Scientist: The target is a DUF3304 domain-containing protein from Burkholderiaceae.

Target sequence: MDVLALNYSPWYIHTFSIVGPSGSGIRGGGPNVMPIQKNGRPSGGGAGVCCMSYPLEWQPFLKLTVRWLVDKKQDGKTPGYWYKAEDVRIARYDGANANEAWGIFLPGDRVRVMITDGNRNGGNNPNNRPADNDPYIAQGVIDEEWNQRYRKGGMQ

Starting minibinder: MRYRDFDLSKFDFEEFLLEFSRLFHFFRFSDDEDAVERAKRGYDEIVEEYFEKYNLTDKQKKQLKKMFKQMFEQFKKNMERRRRQ

Folding the sequences together gives this model.
Amino acid sequence: MDVLALNYSPWYIHTFSIVGPSGSGIRGGGPNVMPIQKNGRPSGGGAGVCCMSYPLEWQPFLKLTVRWLVDKKQDGKTPGYWYKAEDVRIARYDGANANEAWGIFLPGDRVRVMITDGNRNGGNNPNNRPADNDPYIAQGVIDEEWNQRYRKGGMQ
Amino acid sequence: MRYRDFDLSKFDFEEFLLEFSRLFHFFRFSDDEDAVERAKRGYDEIVEEYFEKYNLTDKQKKQLKKMFKQMFEQFKKNMERRRRQ
């Protein structure tokens, strides 16, 4: 399925990944996405990035890891920082109709992953901003390991 | 368990993303007129290196090439937006 994004945070998201448990084969990369617009609408929802593997049958205990590279300084010189959210759950979806994976970035370094299945009345509608008490929102933290690897391979 | 899309379990996808992130970071703030072309060459080199490293099937290569091309096109759009700000 294609991977898309919505960004309600004030920060530029350069890229992100969605990765399933070890050995699951669930891996996908997401597009970059501009910060939230001045009028309060999210950025994103445009062209996606193909393709992420996903289980055809929804699994209640499936947990994903989301990592994203975010630029909070926005000064053109300071490198961004990788954040991660572990144990990210996915709301139930109809695998026969599943078509897109969405990374939804929220203020306070939070993220929700949604798999859309055409059910506009369920929790799988990307047009609705998740409420702050949405049980599928995960808190991100700075990923020290990925930041070390990211900088290790960088410029001299 | 059944998976609809490409299985990436053998491919070090995380390291690949880190390589692309470094490439995009290096060029995204460049004022050089040929920065997009140089980024394109760097992108092609990373893709070729990883395809040789992991002995992927033709189907896997096609799917990854599509993903990488889409990621690069988003990088190009970002450079255009940055330069117009």

Colleague: All the structures and outcomes here are model predictions, untested by experiment.

Scientist: Would you expect L to A at position 18, with M to I at 67, to help the binder engage the target?

Colleague: No, they should hinder engagement, and the modelled pose becomes uncertain. Binder L18, in helix 1, nestles among target W82, W146, R149 and Y150, while M67, in helix 3, meets target V49 and C50. Alanine probably leaves the aromatic patch underfilled, though either substitution could be responsible.

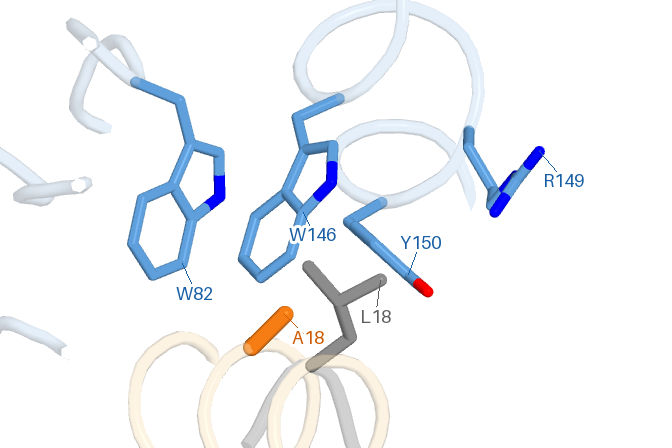
L to A at binder position 18 beside target W82, W146, R149 and Y150, with the old side chain gray, the new one orange and target residues blue. Throughout, dashed lines are the polar contacts of just the one model drawn; some don't hold up in repeat predictions, and the text doesn't count them.

Scientist: Do D to E at position 5, R to E at 22 and Q to S at 70 leave affinity intact?

Colleague: No, predicted affinity drops, with no reliable placement. In the reference, still the starting design, binder D5 contacts target M1 and M52, R22 hydrogen-bonds to the backbone of target R149 and Y150, and Q70 to that of target C50. Glutamate cannot donate hydrogen bonds as arginine does, which may contribute.

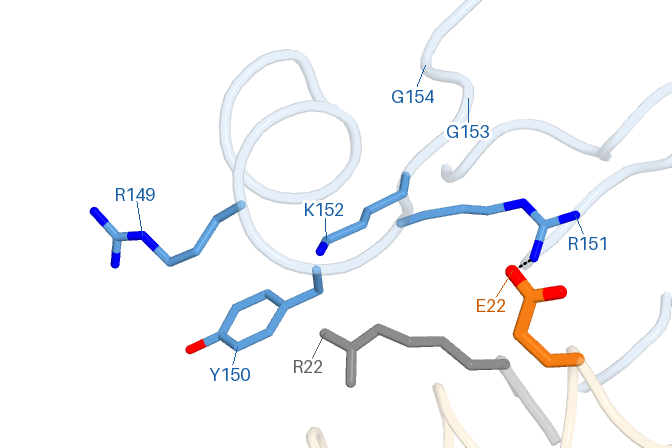
R to E at binder position 22, near target R149, Y150 and G153.

Scientist: How would you characterise the impact of K to Q at position 10 and E to D at 14?

Colleague: The modelled bound state is stabilised, so this mutant becomes the reference. Loop position 10 has no lasting target contact either way. The shorter acid at 14 stays against target W146 but switches its salt bridge from target R67 to R27. Binder R28 also gains a salt bridge with target D71 and a hydrogen bond to T78's backbone. Aspartate may seat the helix better, but it isn't tested alone.

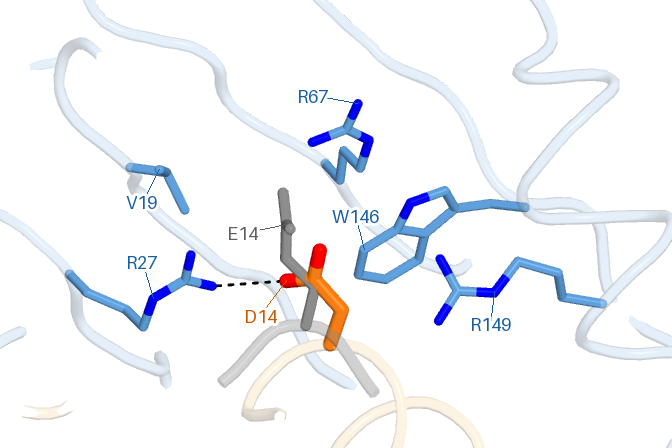
E to D at binder position 14, with target R27, R67 and W146.

Scientist: Will Q to S at position 70, alone, let the binder engage more strongly?

Colleague: No, less strongly, by prediction. Serine keeps the contact with target V49 and the hydrogen bond to C50's backbone. However, binder M67 loses target V49, and binder R28 and F29 lose target T78 and Q74 respectively. Perhaps the shorter side chain keeps its bond at the cost of shifting the binder.

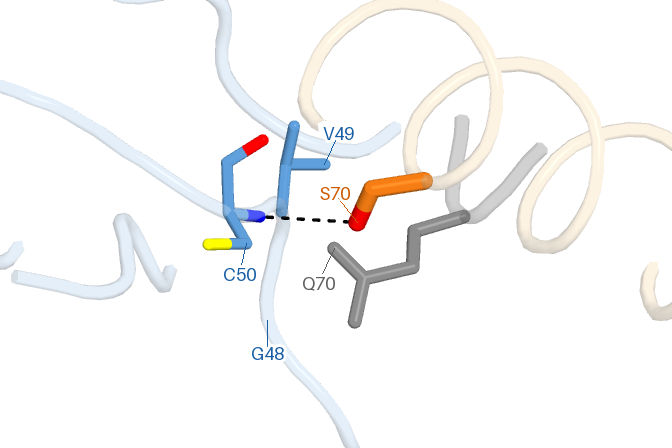
Q to S at binder position 70, beside target V49 and C50.

Scientist: If the reference acquires Y to N at position 3 and L to N at 18, which direction would binding move?

Colleague: Sharply downward, most likely, with no dependable pose. Binder Y3, in the opening loop, lies against target G25, S53 and Y54, and L18 fills the aromatic patch. Small, polar asparagine probably covers both surfaces poorly.

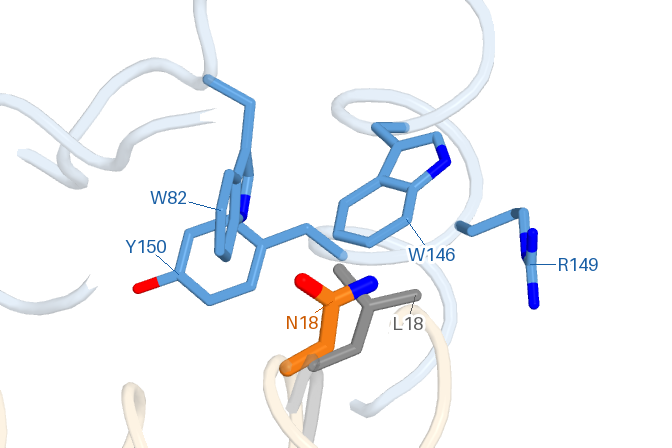
L to N at binder position 18, laid onto the earlier design's pose, with target W82, W146 and Y150.

Scientist: Is the mutant with L to F at position 17, F to I at 29 and N to Y at 78 a weaker or stronger partner?

Colleague: Weaker, the predictions suggest. Binder F17 keeps target S17 and W146 and adds T15, F16 and G29, while I29 trades target Q74 and G76 for K77. Binder Y78 retains only target Y12, giving up asparagine's contact with M34 and hydrogen bonds to N32. That loss may outweigh the extra packing.

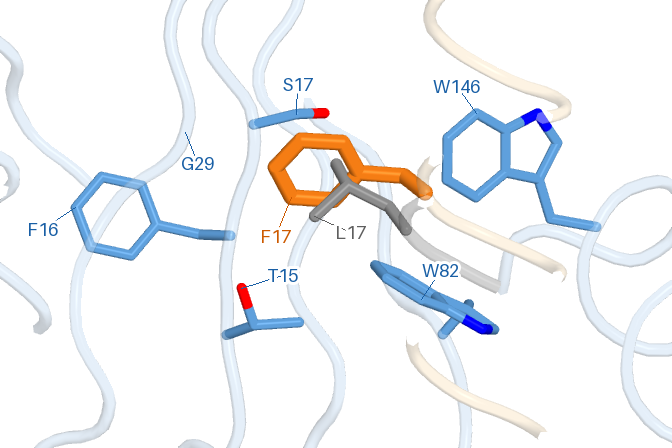
L to F at binder position 17, among target T15, F16, S17, G29 and W146.

Scientist: Would you expect L to F at position 18 and R to T at 22 to help?

Colleague: No, they should greatly hinder engagement, and the predicted docking becomes unclear. Phenylalanine is hydrophobic but may crowd the space binder L18 occupies. Threonine is probably too short to reach the backbone of target R149 and Y150.

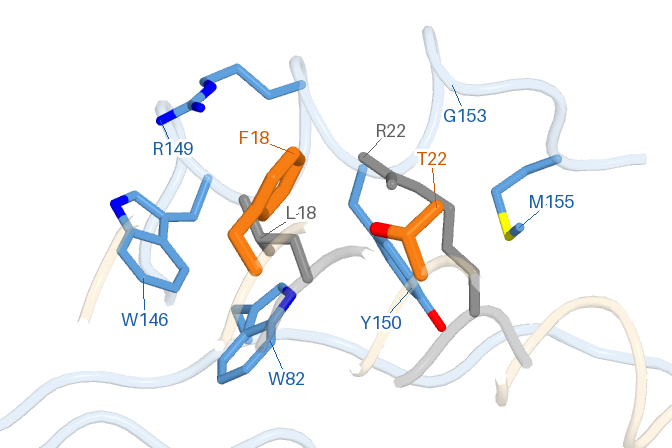
L to F at binder position 18 and R to T at 22, with target W82, W146, R149 and Y150.

Scientist: Do E to R at position 15 and Q to Y at 74 leave affinity intact?

Colleague: No, predicted affinity plunges, and no settled arrangement emerges. Binder E15 forms a salt bridge with target R149, so arginine could turn attraction into repulsion. Binder Q74 rests against target P31 and N32, where a rigid ring might not fit.

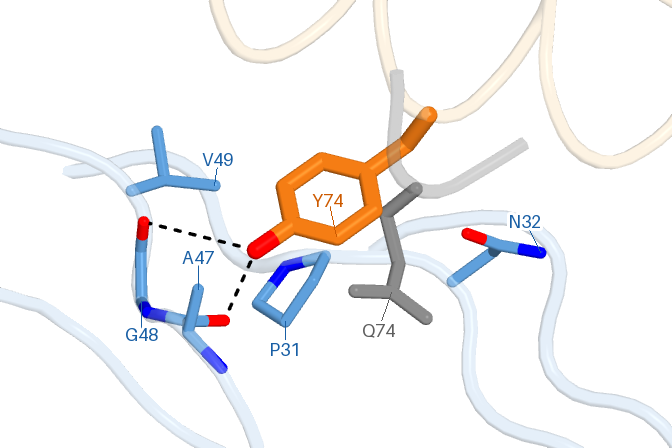
Q to Y at binder position 74, near target P31 and N32.

Scientist: What does D to N at position 14 do to the bound state?

Colleague: It is greatly destabilised in the model, leaving the pose uncertain. Asparagine is nearly the same size as aspartate but cannot form its salt bridge with target R27. Since this is the only substitution, it suggests that negative charge matters here, near the target's arginines.

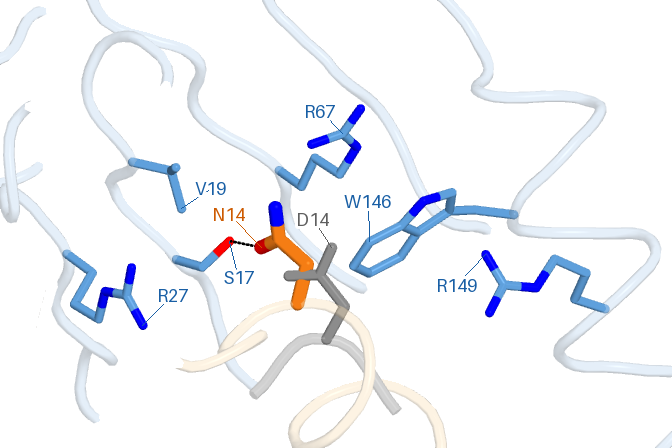
D to N at binder position 14, with target R27, R67, W146 and R149.

Scientist: Will L to D at position 18 and N to Q at 78 strengthen engagement?

Colleague: No, it is predicted to be far weaker, without a trustworthy pose. Aspartate would put a charge among the target's aromatic rings, where shedding water is costly. Glutamine keeps binder N78's amide, but its extra length may misalign the hydrogen bonds to target N32.

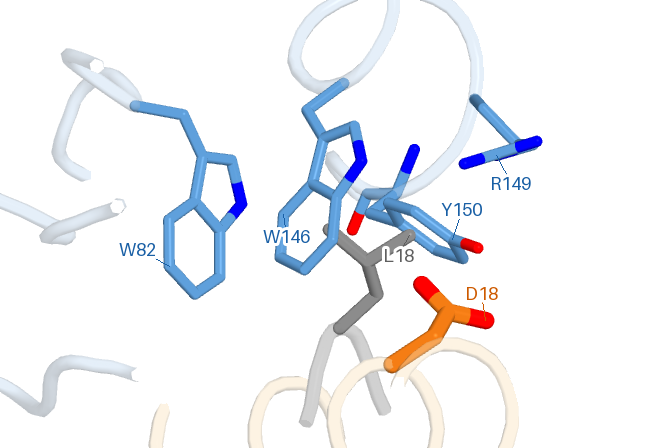
L to D at binder position 18, facing target W82, W146, R149 and Y150.

Scientist: Suppose the reference acquires R to E at position 22 and R to K at 81. Where would binding go?

Colleague: Steeply downward, most likely, with the placement unresolved. Binder R81 only grazes target M34, and lysine keeps its charge. I therefore suspect position 22 more: backbone carbonyls at the end of a target helix generally suit a positive donor over an acid.

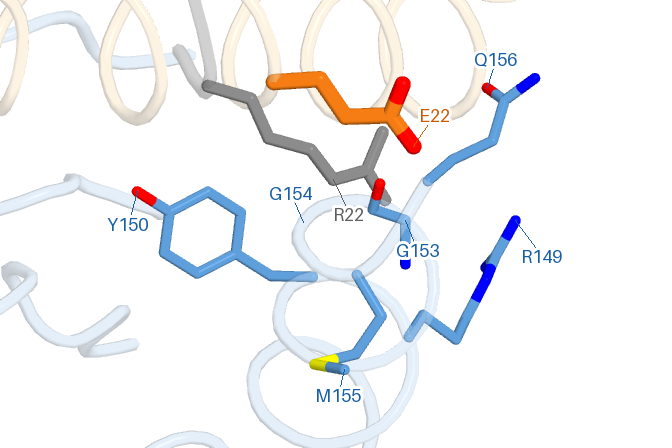
R to E at binder position 22, beside target R149, Y150 and G153.

Scientist: Is the mutant with L to K at position 8 and R to S at 22 weaker or stronger?

Colleague: Much weaker, it appears from the model, and its position is unclear. Binder L8 merely brushes target R27, though lysine there could repel it. Serine probably lacks the reach for R22's hydrogen bonds and its contacts with target Y150 and G153.

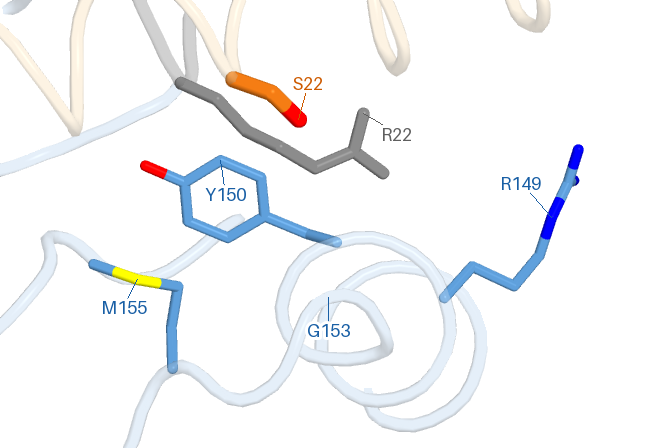
R to S at binder position 22, with target R149, Y150 and G153.

Scientist: Would F to Y at position 6, E to M at 15 and S to G at 21 help?

Colleague: No, they are expected to hinder engagement. Binder Y6 sits more firmly against target C51, but M15 only skims target R149, without the salt bridge. Binder G21 loses serine's contact with target W82, and glycine can loosen a helix. Those losses plausibly dominate.

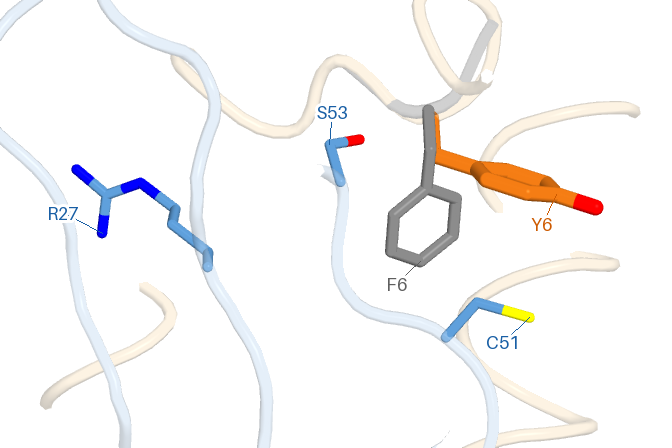
F to Y at binder position 6, near target R27, C51 and S53.

Scientist: Does L to I at position 17 leave affinity intact?

Colleague: Predicted affinity actually increases, making this the new reference. Isoleucine touches target S17 and W146, just as leucine does. Nearby, binder F13 exchanges target G29 for V19, and binder H25 gains target H14. Branching closer to the backbone may settle helix 1 more snugly against the target's strands.

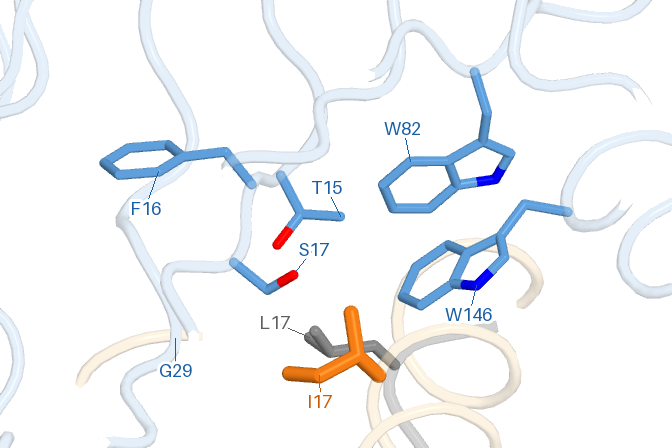
L to I at binder position 17, with target S17, W82 and W146.

Scientist: How do F to L at position 13, H to G at 25 and Q to H at 63 affect the bound state?

Colleague: The computed complex is strongly destabilised. Binder L13 loses target V19, and G25 gives up histidine's contacts with target H14, L69, P79 and M155. Binder I17 also leaves target W146, and R22 loses its hydrogen bond to Y150. Removing bulk seems to unseat helix 1, despite gains such as binder H63 meeting target C51.

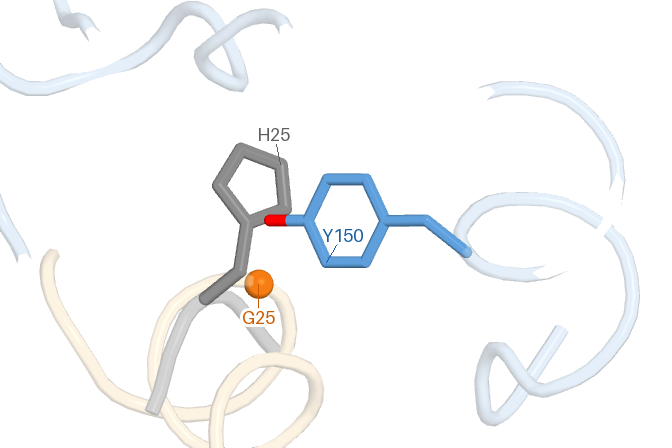
H to G at binder position 25, with the old binder laid onto the new pose, near target Y150.

Scientist: Will R to L at position 2, R to F at 28 and F to Y at 29 let it engage more strongly?

Colleague: Yes, far more strongly in the prediction, and all three enter the reference. Binder L2 meets target P55, where arginine has no lasting contact. Binder F28 keeps target H14 and adds Y12. Binder Y29 retains target Q74 and G76, adds D75 and hydrogen-bonds to H14, while binder H25 gains a hydrogen bond to target D71. Ring packing and the new hydroxyl plausibly help, but the credit can't be divided.

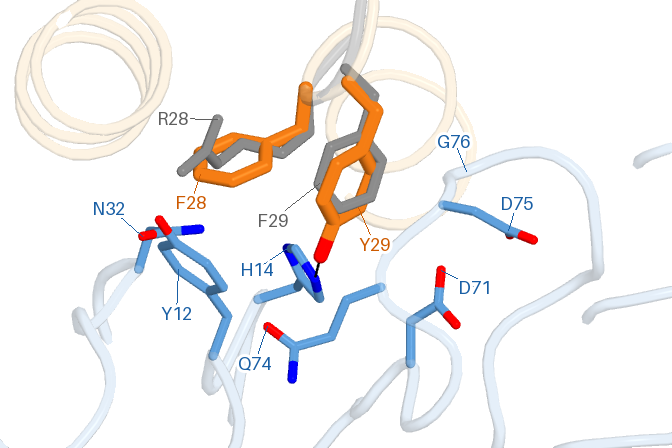
F to Y at binder position 29 and R to F at 28, with target Y12, H14, Q74, D75 and G76.

Scientist: With D to Y at position 14 and R to Q at 22, which way would binding move?

Colleague: Far downward, most likely, with no convincing pose. By now binder D14's only steady contact is target W146, but tyrosine removes its charge and may crowd the site. Glutamine is shorter than binder R22 and neutral, so it may hold the target backbone poorly.

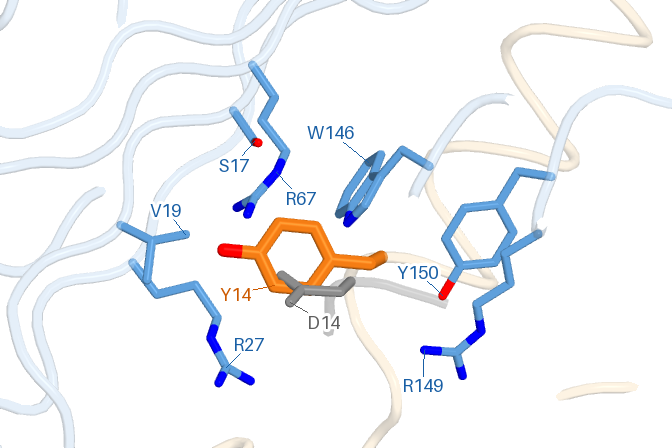
D to Y at binder position 14, with target R27, R67, W146 and R149.

Scientist: Which design comes out best overall?

Colleague: The one carrying L2, Q10, D14, I17, F28 and Y29. It is predicted to bind far better than the start, with a confidently modelled interface.

Final sequence: MLYRDFDLSQFDFDEFILEFSRLFHFFFYSDDEDAVERAKRGYDEIVEEYFEKYNLTDKQKKQLKKMFKQMFEQFKKNMERRRRQ

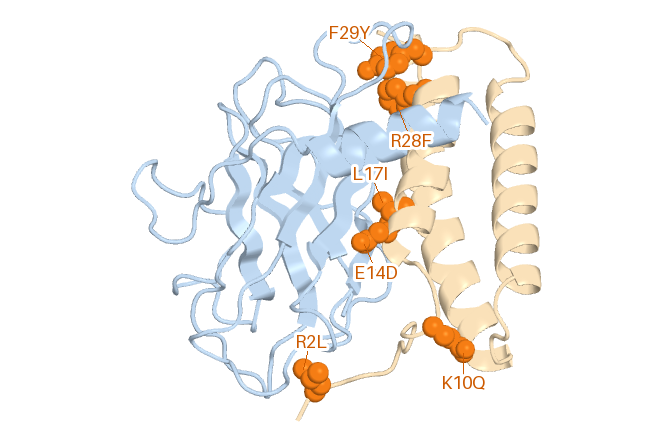
The whole final complex, with the target pale blue, the binder pale orange and side chains that differ from the start as orange spheres.

Scientist: So what does this target want from a binder?

Colleague: The predictions favor a helix presenting F13, I17 and L18 to the target's strands and aromatic patch, especially W82, W146 and Y150. Around that core they favor aspartate at 14, glutamate at 15 for target R149, and arginine at 22 for the backbone of target R149 and Y150. Binder H25, F28 and Y29 add rings around target H14, while L2 and Y3 cover target P55 and Y54. On helix 3, M67 and Q70 meet target V49 and C50, and N78's short amide bonds to target N32.

The clearest things to avoid are neutralising position 14 and shortening 70. Every mutant replacing L18, R22 or E15, or putting glycine at 21 or 25, also fares worse in the predictions, though always alongside other substitutions.